# A minibinder against a DUF2000 domain-containing protein

The starting design is a helical minibinder of 89 residues, modelled against a DUF2000 domain-containing protein from Enterobacterales.

Target sequence: MYEDNEKKLYVILNRNHEVSTLMNAACHLSSGITVCAEGNVFDVYQNASSGLKANLSHYPVVVLQAKNSSQLATATQKANEAGITYNFFTSTMLSHSAEQQISDTLNTELDKLDFIAIALFGDSEALKPITKKFSVYK

Starting binder sequence: GLEEFSGYSDDETSDILYDMAEAGAQAGDEELALYALILLIELYNQEDGPLDDPEDVEDWIESHFREWGASEDLKEAIIEKYFEWAANQ

A model of the two together, with the target as the first chain:
Amino acid sequence: MYEDNEKKLYVILNRNHEVSTLMNAACHLSSGITVCAEGNVFDVYQNASSGLKANLSHYPVVVLQAKNSSQLATATQKANEAGITYNFFTSTMLSHSAEQQISDTLNTELDKLDFIAIALFGDSEALKPITKKFSVYK
Amino acid sequence: GLEEFSGYSDDETSDILYDMAEAGAQAGDEELALYALILLIELYNQEDGPLDDPEDVEDWIESHFREWGASEDLKEAIIEKYFEWAANQ
């Protein structure tokens, strides 16, 4: 039995980017973080009359906003230092080929990366010190 | 003010103030919630300025007071009183 709010997935969006870019980043982040989000649980929802099925995360997904790239970089570093599961999405991950995106992300200095969005997953109390300064995305 | 917390790191101070604001909001203690909120916003804005715009402050209060389960009346009162206080600084 899982408590509904004991864990959360946060997606934190740099509000300076276009909504279409942020939506794309959020999808990549949510999909990708599943690879390493230990303790996450998915529930099966079914429509009886049609037999259609969906899989949704059991724990809440909360979409927050950040004022700029620096706030996301700081949040990512705090998560990394605390051993909290994270994922990040930077402008180096857009355009060109996947090979170029991987190379550019690898070689760009941290203070030159443009953070578009990040994702954090884990215990709600462990996430609070990182997420508490951000507000819900509007 | 924040000088009362000079024996704590900024992270420790923000944790204390956040917890005070949450406790005040959940108890309906408007005075405690407002006191903690004012100091917390001041502290956040000394660092990276995430709440240096009136709209950002309002969004923050809306988000967190709702998360804490504060009544709509308390949340609206805190927003009004915060900006009334801010206008007199």

The binder's first helix lies against target Lys128 and Lys132. Its second helix and the following loop meet target Lys133, and the loop also reaches target Lys67. The third helix runs along the target from Lys132 to Lys138 and forms further salt bridges with target Lys8, Arg15 and Lys67.

All structures and changes in binding described here are predicted, not measured. Each candidate is made from the best design so far, called the reference, and is compared with it.

## The loop and its flanking helices

The first candidate combines E47K, D52E and D56E. In the reference, binder Glu47 pairs with target Lys133, Asp52 with target Lys67, and Asp56 with target Arg15 and Lys67. Predicted affinity falls sharply, and the binder can no longer be placed reliably. A positive charge facing Lys133 is a plausible cause, but its effect cannot be separated from that of lengthening the two aspartates.

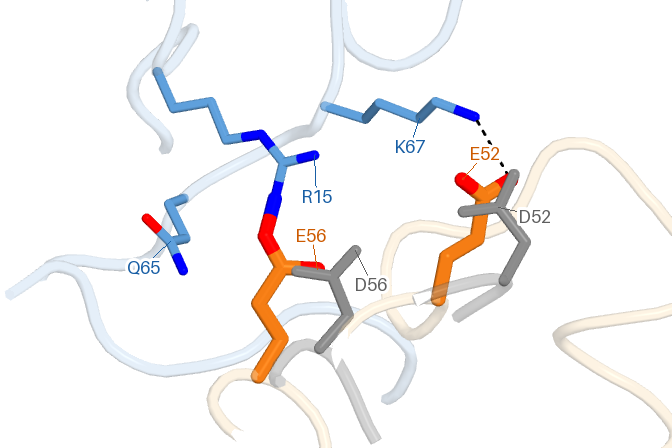
D56E and D52E near target Arg15, Gln65 and Lys67, with old side chains in gray, new ones in orange and target residues in blue. Dashes in these pictures mark polar contacts in a single prediction; the text counts only contacts that most of the models share.

D52Y alone replaces the loop aspartate that pairs with target Lys67. Again there is a large fall in predicted affinity, with no dependable model of the complex. The lost charge, the bulk of the ring, or both may be responsible.

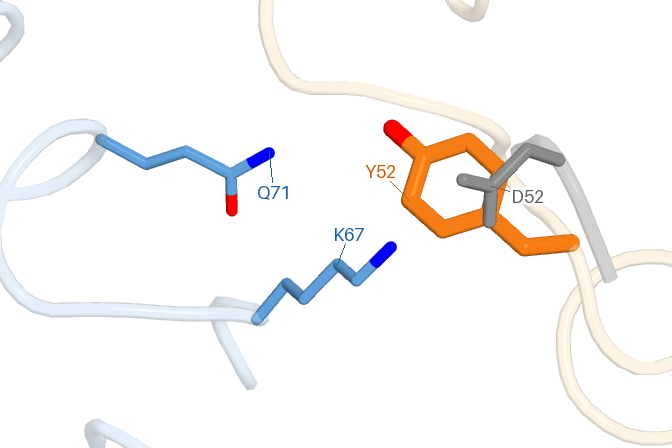
D52Y beside target Lys67 and Gln71.

In the third helix, W60Y changes a tryptophan that hydrogen-bonds to the backbone of target Lys132 and rests against Lys133. Predicted affinity rises, and this candidate becomes the reference. Tyr60 keeps both contacts and adds a backbone hydrogen bond to target Ser135. Tyrosine also offers a flat ring and a hydrogen-bond donor, and its smaller size may let the helix settle more comfortably.

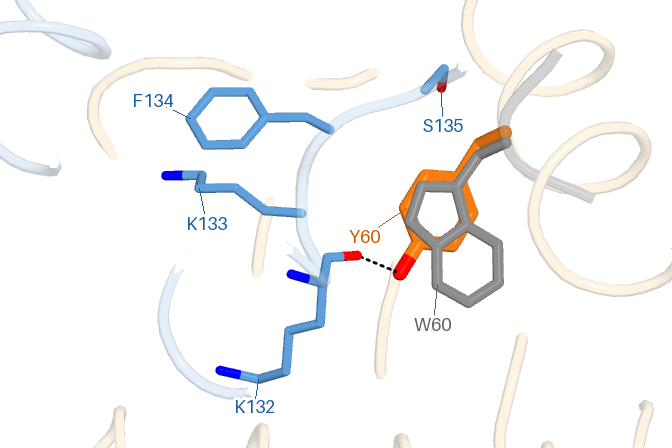
W60Y with target Lys132, Lys133, Phe134 and Ser135.

E47D shortens the second-helix glutamate that forms a salt bridge with target Lys133. Predicted affinity falls. Asp47 makes no lasting contact, and a bridge that the reference forms between binder Asp11 and target Lys78 also disappears. Since the charge is unchanged, the position probably needs the reach of glutamate's extra methylene group.

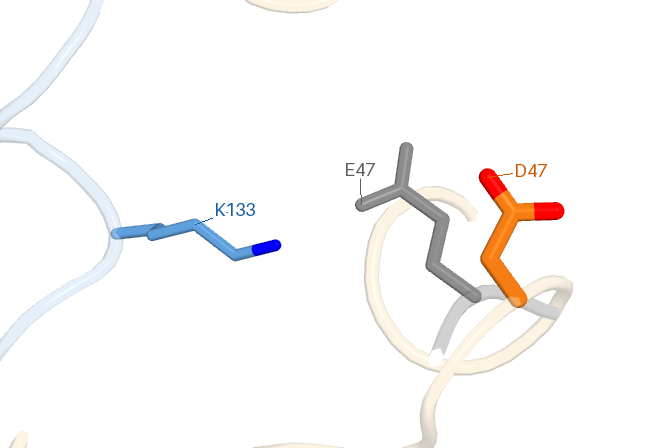
E47D and target Lys133.

With D56Y, a ring replaces the third-helix carboxylate shared by target Arg15 and Lys67. The result is a fall in predicted affinity. Tyr56 lies against target Arg15, Gln65, Ala66 and Lys67 and hydrogen-bonds to Gln71, and the binder's loop gains contacts too. However, binder Ser14 loses target Lys132, while Tyr18 and Glu22 lose target Lys128. The new packing apparently cannot repay the lost salt bridges and the loosened first helix.

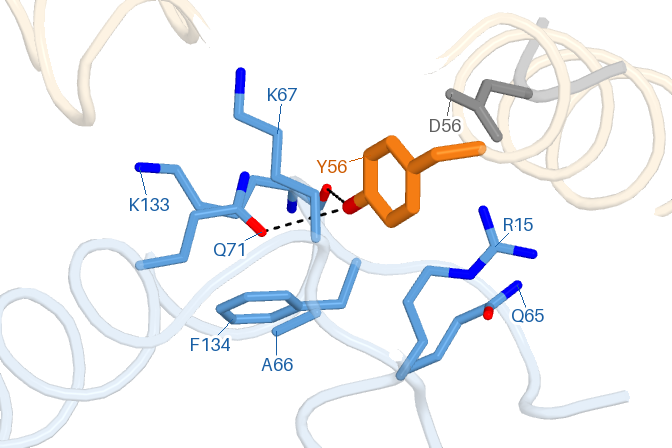
D56Y among target Arg15, Gln65, Ala66, Lys67 and Gln71.

## The first helix

S14Y puts a large aromatic residue in place of a serine that hydrogen-bonds to target Lys132. Predicted affinity falls steeply, and no trustworthy binding arrangement emerges. There are thus no new contacts to interpret, though a site that suits serine may simply lack room for tyrosine.

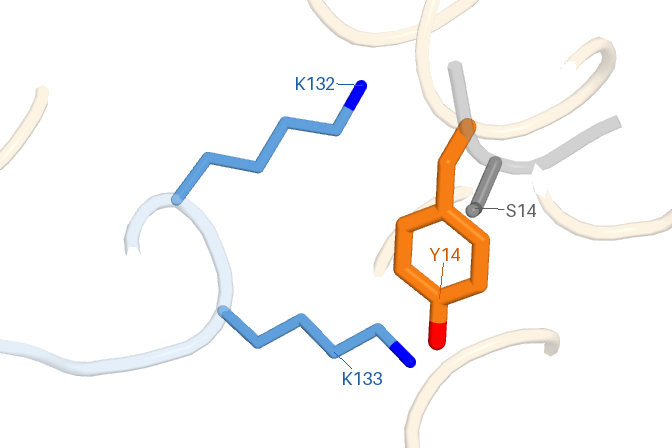
S14Y near target Lys132 and Lys133.

Farther along the helix, E22V replaces the glutamate paired with target Lys128. The candidate's predicted affinity falls far below that of the reference. Val22 does not engage the target, and binder Asp11 loses its bridge to target Lys78, although binder Asp53 gains one to target Lys67. The missing charge is the likely cause, perhaps compounded by valine's poorer fit to a helix.

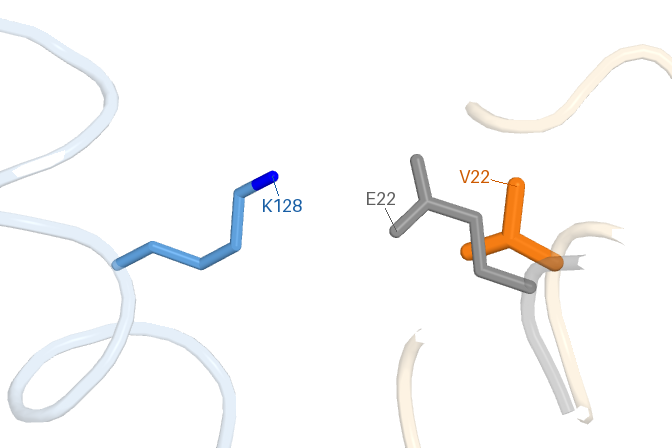
E22V and target Lys128.

## The body of the binder and the loop

V57I adds a methyl group to a third-helix residue that has no persistent contact with the target. Predicted affinity rises, and the substitution is carried forward with W60Y. Ile57 does not engage the target either, so the contacts do not explain the gain. Better packing within the binder is one possibility.

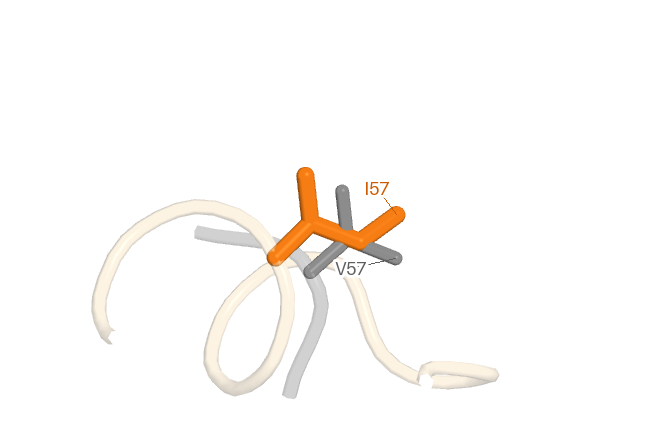
V57I, with no target residue close enough to be drawn.

The next candidate carries E31D, P50A and E76D. Binder Glu31 and Glu76, in the second and fourth helices, have no regular target partner, while Pro50 in the loop now makes a backbone hydrogen bond with target Lys67. Predicted affinity rises, and all three substitutions enter the reference.

The new aspartates remain unengaged, and Ala50 only grazes the target, but the loop's contacts are rearranged. Binder Gly49 takes over the bond to Lys67. Binder Asp48 trades hydrogen bonds with target Ser70 and Lys133 for a hydrogen bond to Gln71 and a salt bridge to Lys133, while binder Tyr60 loses its bond to target Ser135. Removing the proline may free the loop to present Asp48 better, although no substitution is tested alone.

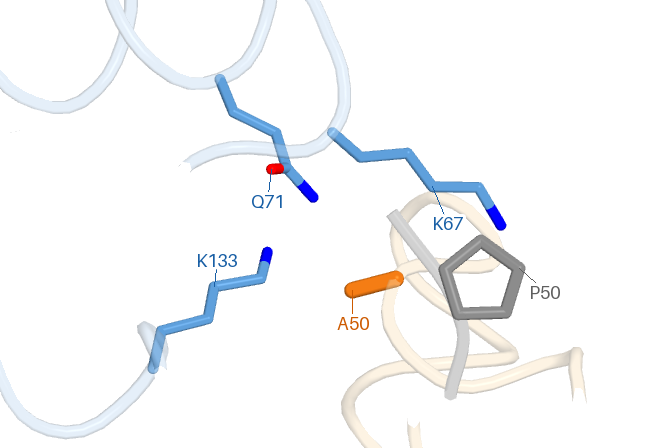
P50A with target Lys67, Gln71 and Lys133.

E47M, A50P and Y60W together replace the glutamate paired with target Lys133, the lightly engaged loop alanine, and the tyrosine bonded to the backbone of target Lys132. Predicted affinity falls a long way. Met47 scarcely reaches Lys133, and the loop largely returns to its earlier contacts, costing binder Asp48 its salt bridge. Trp60 still hydrogen-bonds to the target backbone. Leaving Lys133 without either acidic partner is a likely cause, but the individual effects are unresolved.

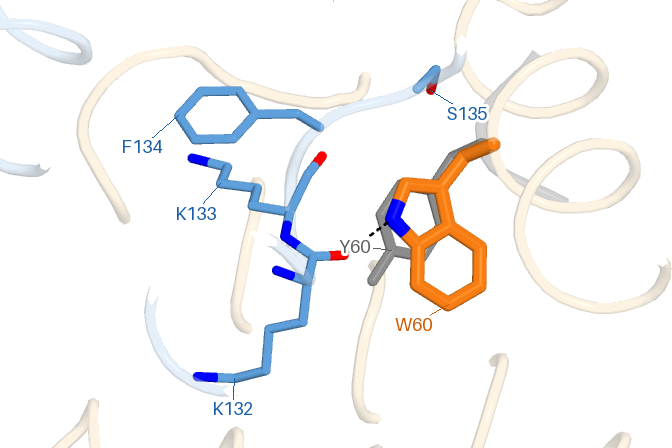
Y60W with target Lys132, Lys133, Phe134 and Ser135.

## The contact with target Lys78

D11N turns the first-helix aspartate that pairs with target Lys78 into its amide. Predicted affinity falls, and Asn11 retains only a faint contact with the lysine. Because the two side chains are nearly the same size, the comparison points to charge as the useful property.

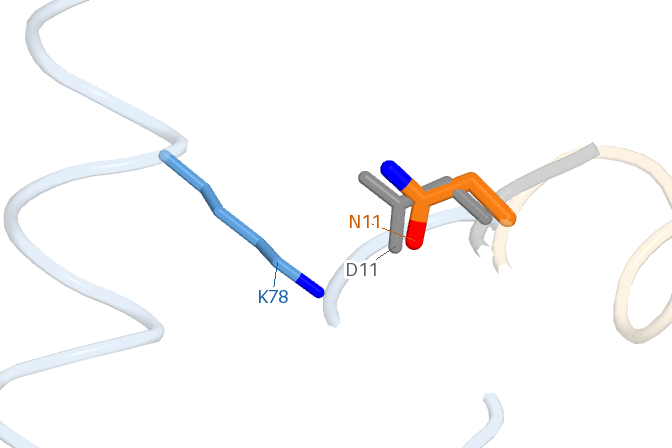
D11N and target Lys78.

## Around target Lys133 and the segment beyond

G49Y, D56P and S63E arrive together. Binder Gly49 has a backbone bond to target Lys67, Asp56 bridges target Arg15 and Lys67, and Ser63 sits against target Ser135 and Val136, hydrogen-bonding to the valine's backbone. Predicted affinity falls sharply, and the binder shifts on the target.

Tyr49 lies against target Gln71, Lys133 and Phe134, Pro56 makes no salt bridges, and Glu63 touches Val136 without the hydrogen bond. Binder Asp11 and Asp48 find new lysine partners, and Ser14 loses target Lys132. Any of the substitutions could contribute, since they add bulk to the loop, put proline in a helix and remove a well-placed hydroxyl.

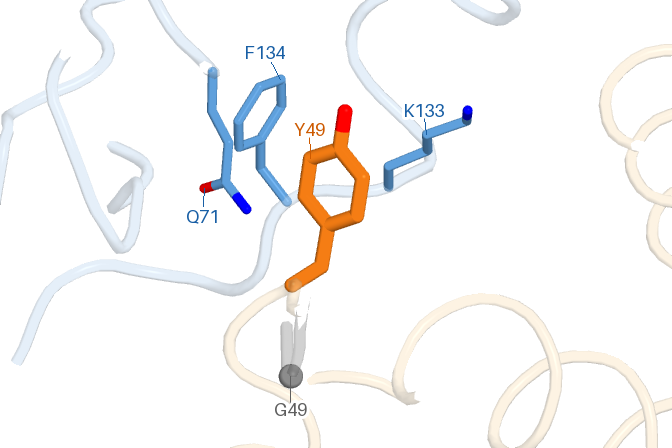
G49Y with target Gln71, Lys133 and Phe134, the old binder laid onto the new pose.

Another combination is D48P, A50L and S63T. Binder Asp48 holds target Gln71 and Lys133, Ala50 brushes the surface, and Ser63 bonds to the backbone of target Val136. A large fall in predicted affinity follows. Thr63 preserves the serine's contacts, and Leu50 gains packing against Lys133 and a backbone bond to target Lys67, but Pro48 has no stable partner. Suspicion therefore rests on position 48, though this candidate does not isolate it.

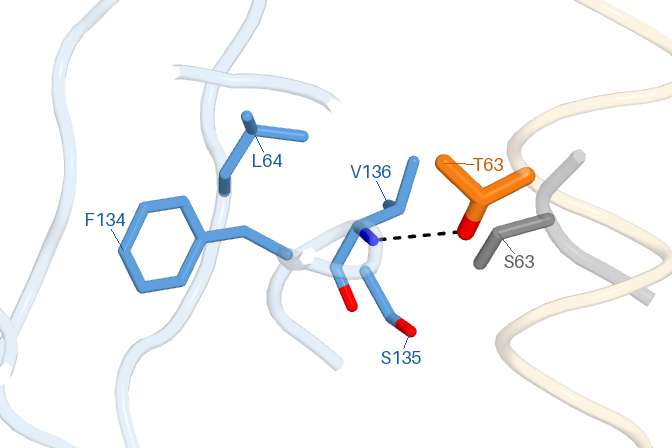
S63T near target Leu64, Phe134, Ser135 and Val136.

D48I changes only that loop aspartate, the partner of target Gln71 and Lys133. Predicted affinity falls steeply. Ile48 merely skims target Asn68, and binder Tyr60 regains its bond to target Ser135 without making up the loss. A hydrocarbon side chain can supply neither the hydrogen bond nor the salt bridge, which supports a major role for the carboxylate.

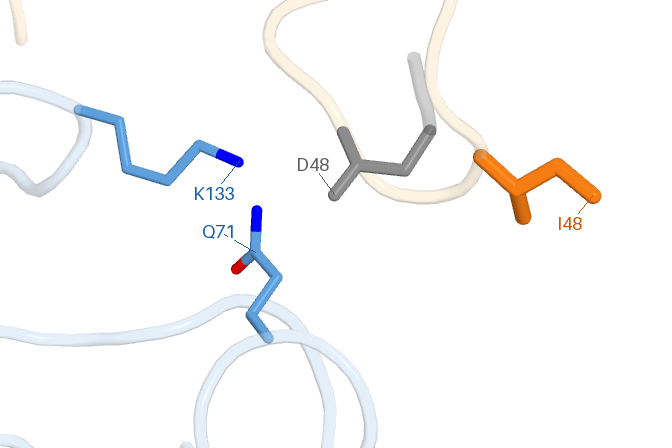
D48I beside target Gln71 and Lys133.

G7E, Y44F and H64Q span three parts of the binder. Gly7, in an early loop, has no settled contact, and Tyr44 in the second helix leans on target Lys133. His64 in the third lies against target Lys132 and hydrogen-bonds to its backbone and that of Phe134. Here predicted affinity falls by a wide margin. Glu7 stays unengaged, Phe44 touches both lysines, and Gln64 keeps only the Phe134 bond. The weaker hold at position 64 may matter, but the other substitutions cannot be excluded.

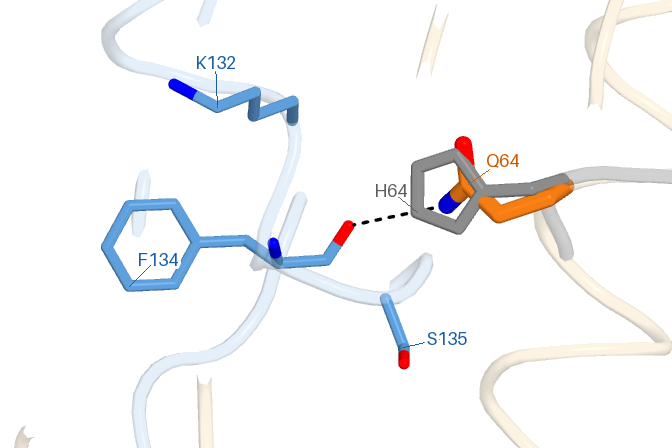
H64Q with target Lys132, Phe134 and Ser135.

## Around target Lys128 and Lys132

D19N neutralizes a first-helix aspartate that only brushes target Lys128. Predicted affinity is essentially unchanged, and the reference is retained. Asn19 makes the same glancing contact, suggesting that a charge outside a salt bridge matters less than a paired one such as binder Asp11.

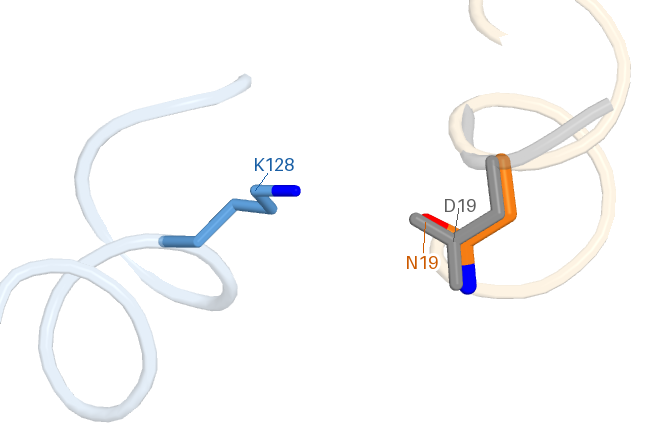
D19N and target Lys128.

H64D replaces the histidine that bonds to the backbone of target Lys132 and Phe134. Predicted affinity falls sharply. Asp64 hardly contacts Lys132, both hydrogen bonds vanish, and binder Ser63 loses its packing against target Val136. Aspartate is shorter and its carboxylate cannot donate a hydrogen bond, so the site probably needs histidine's shape and donor ability more than another negative charge.

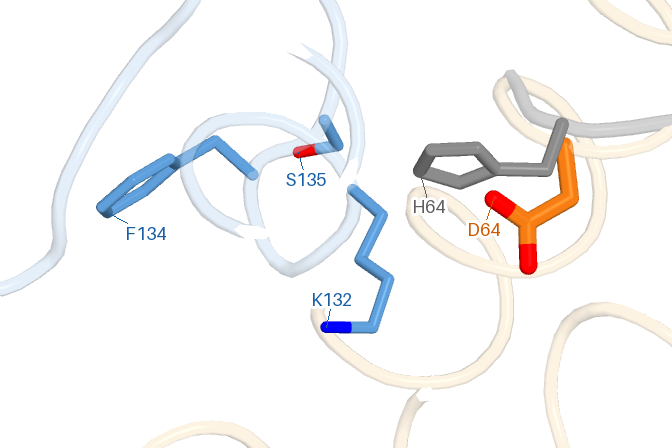
H64D with target Lys132, Phe134 and Ser135.

Y18L exchanges the first-helix ring lying across target Lys128 and Lys132 for a branched aliphatic side chain. The fall in predicted affinity is large. Leu18 reaches only Lys132, and binder His64 loses its packing there and its bond to target Phe134, although binder Asp11 and Tyr60 gain backbone bonds. A broad ring seems better able to cover the hydrocarbon stems of both lysines.

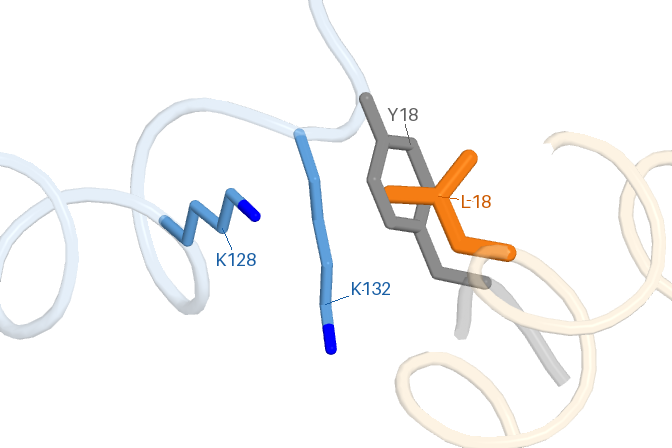
Y18L beside target Lys128 and Lys132.

D15Y substitutes the first-helix aspartate that forms a salt bridge with target Lys132. Predicted affinity falls. Tyr15 settles against target Lys128, Pro129 and Lys132, but as at binder position 56, wider packing appears to be worth less than the charge pair it displaces.

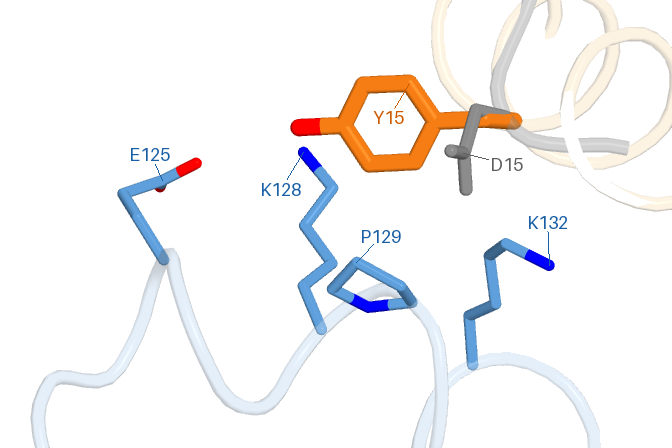
D15Y among target Glu125, Lys128, Pro129 and Lys132.

## The interface as a whole

The best design carries E31D, P50A, V57I, W60Y and E76D. Its predicted affinity is far above that of the starting design, and its interface is modelled with confidence.

Final binder sequence: GLEEFSGYSDDETSDILYDMAEAGAQAGDEDLALYALILLIELYNQEDGALDDPEDIEDYIESHFREWGASEDLKDAIIEKYFEWAANQ

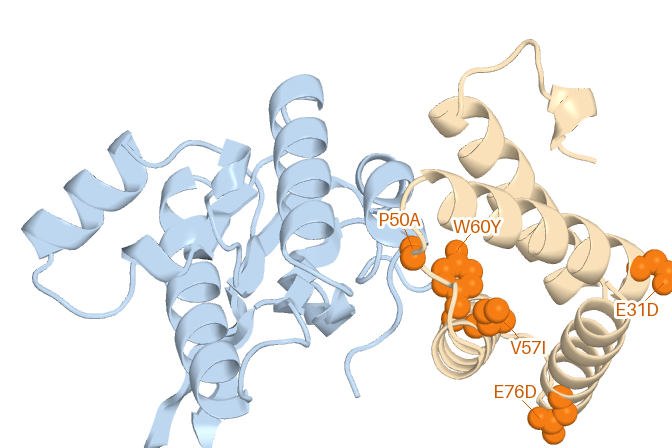
The final complex, with the target in pale blue, the binder in pale orange and the side chains that differ from the start as orange spheres.

The predictions favor a binder that meets this lysine-rich surface with well-placed carboxylates: Asp11 for target Lys78, Asp15 for Lys132, Glu22 for Lys128, Glu47 and Asp48 for Lys133, Asp52 for Lys67, and Asp56 for Lys67 and Arg15. Among these charges, they favor a broad ring at binder position 18, a small polar residue at 14, and tyrosine at 60 and histidine at 64 to bond with the target backbone. A small hydroxyl side chain at 63 preserves another such bond, though its value is not isolated. Isoleucine at 57 helps without direct contact, and alanine at 50 may help the loop.

The changes to avoid, by these predictions, are neutralizing a paired acid or trading it for hydrophobic bulk, shortening binder Glu47, crowding position 14, and removing the rings at 18 and 64.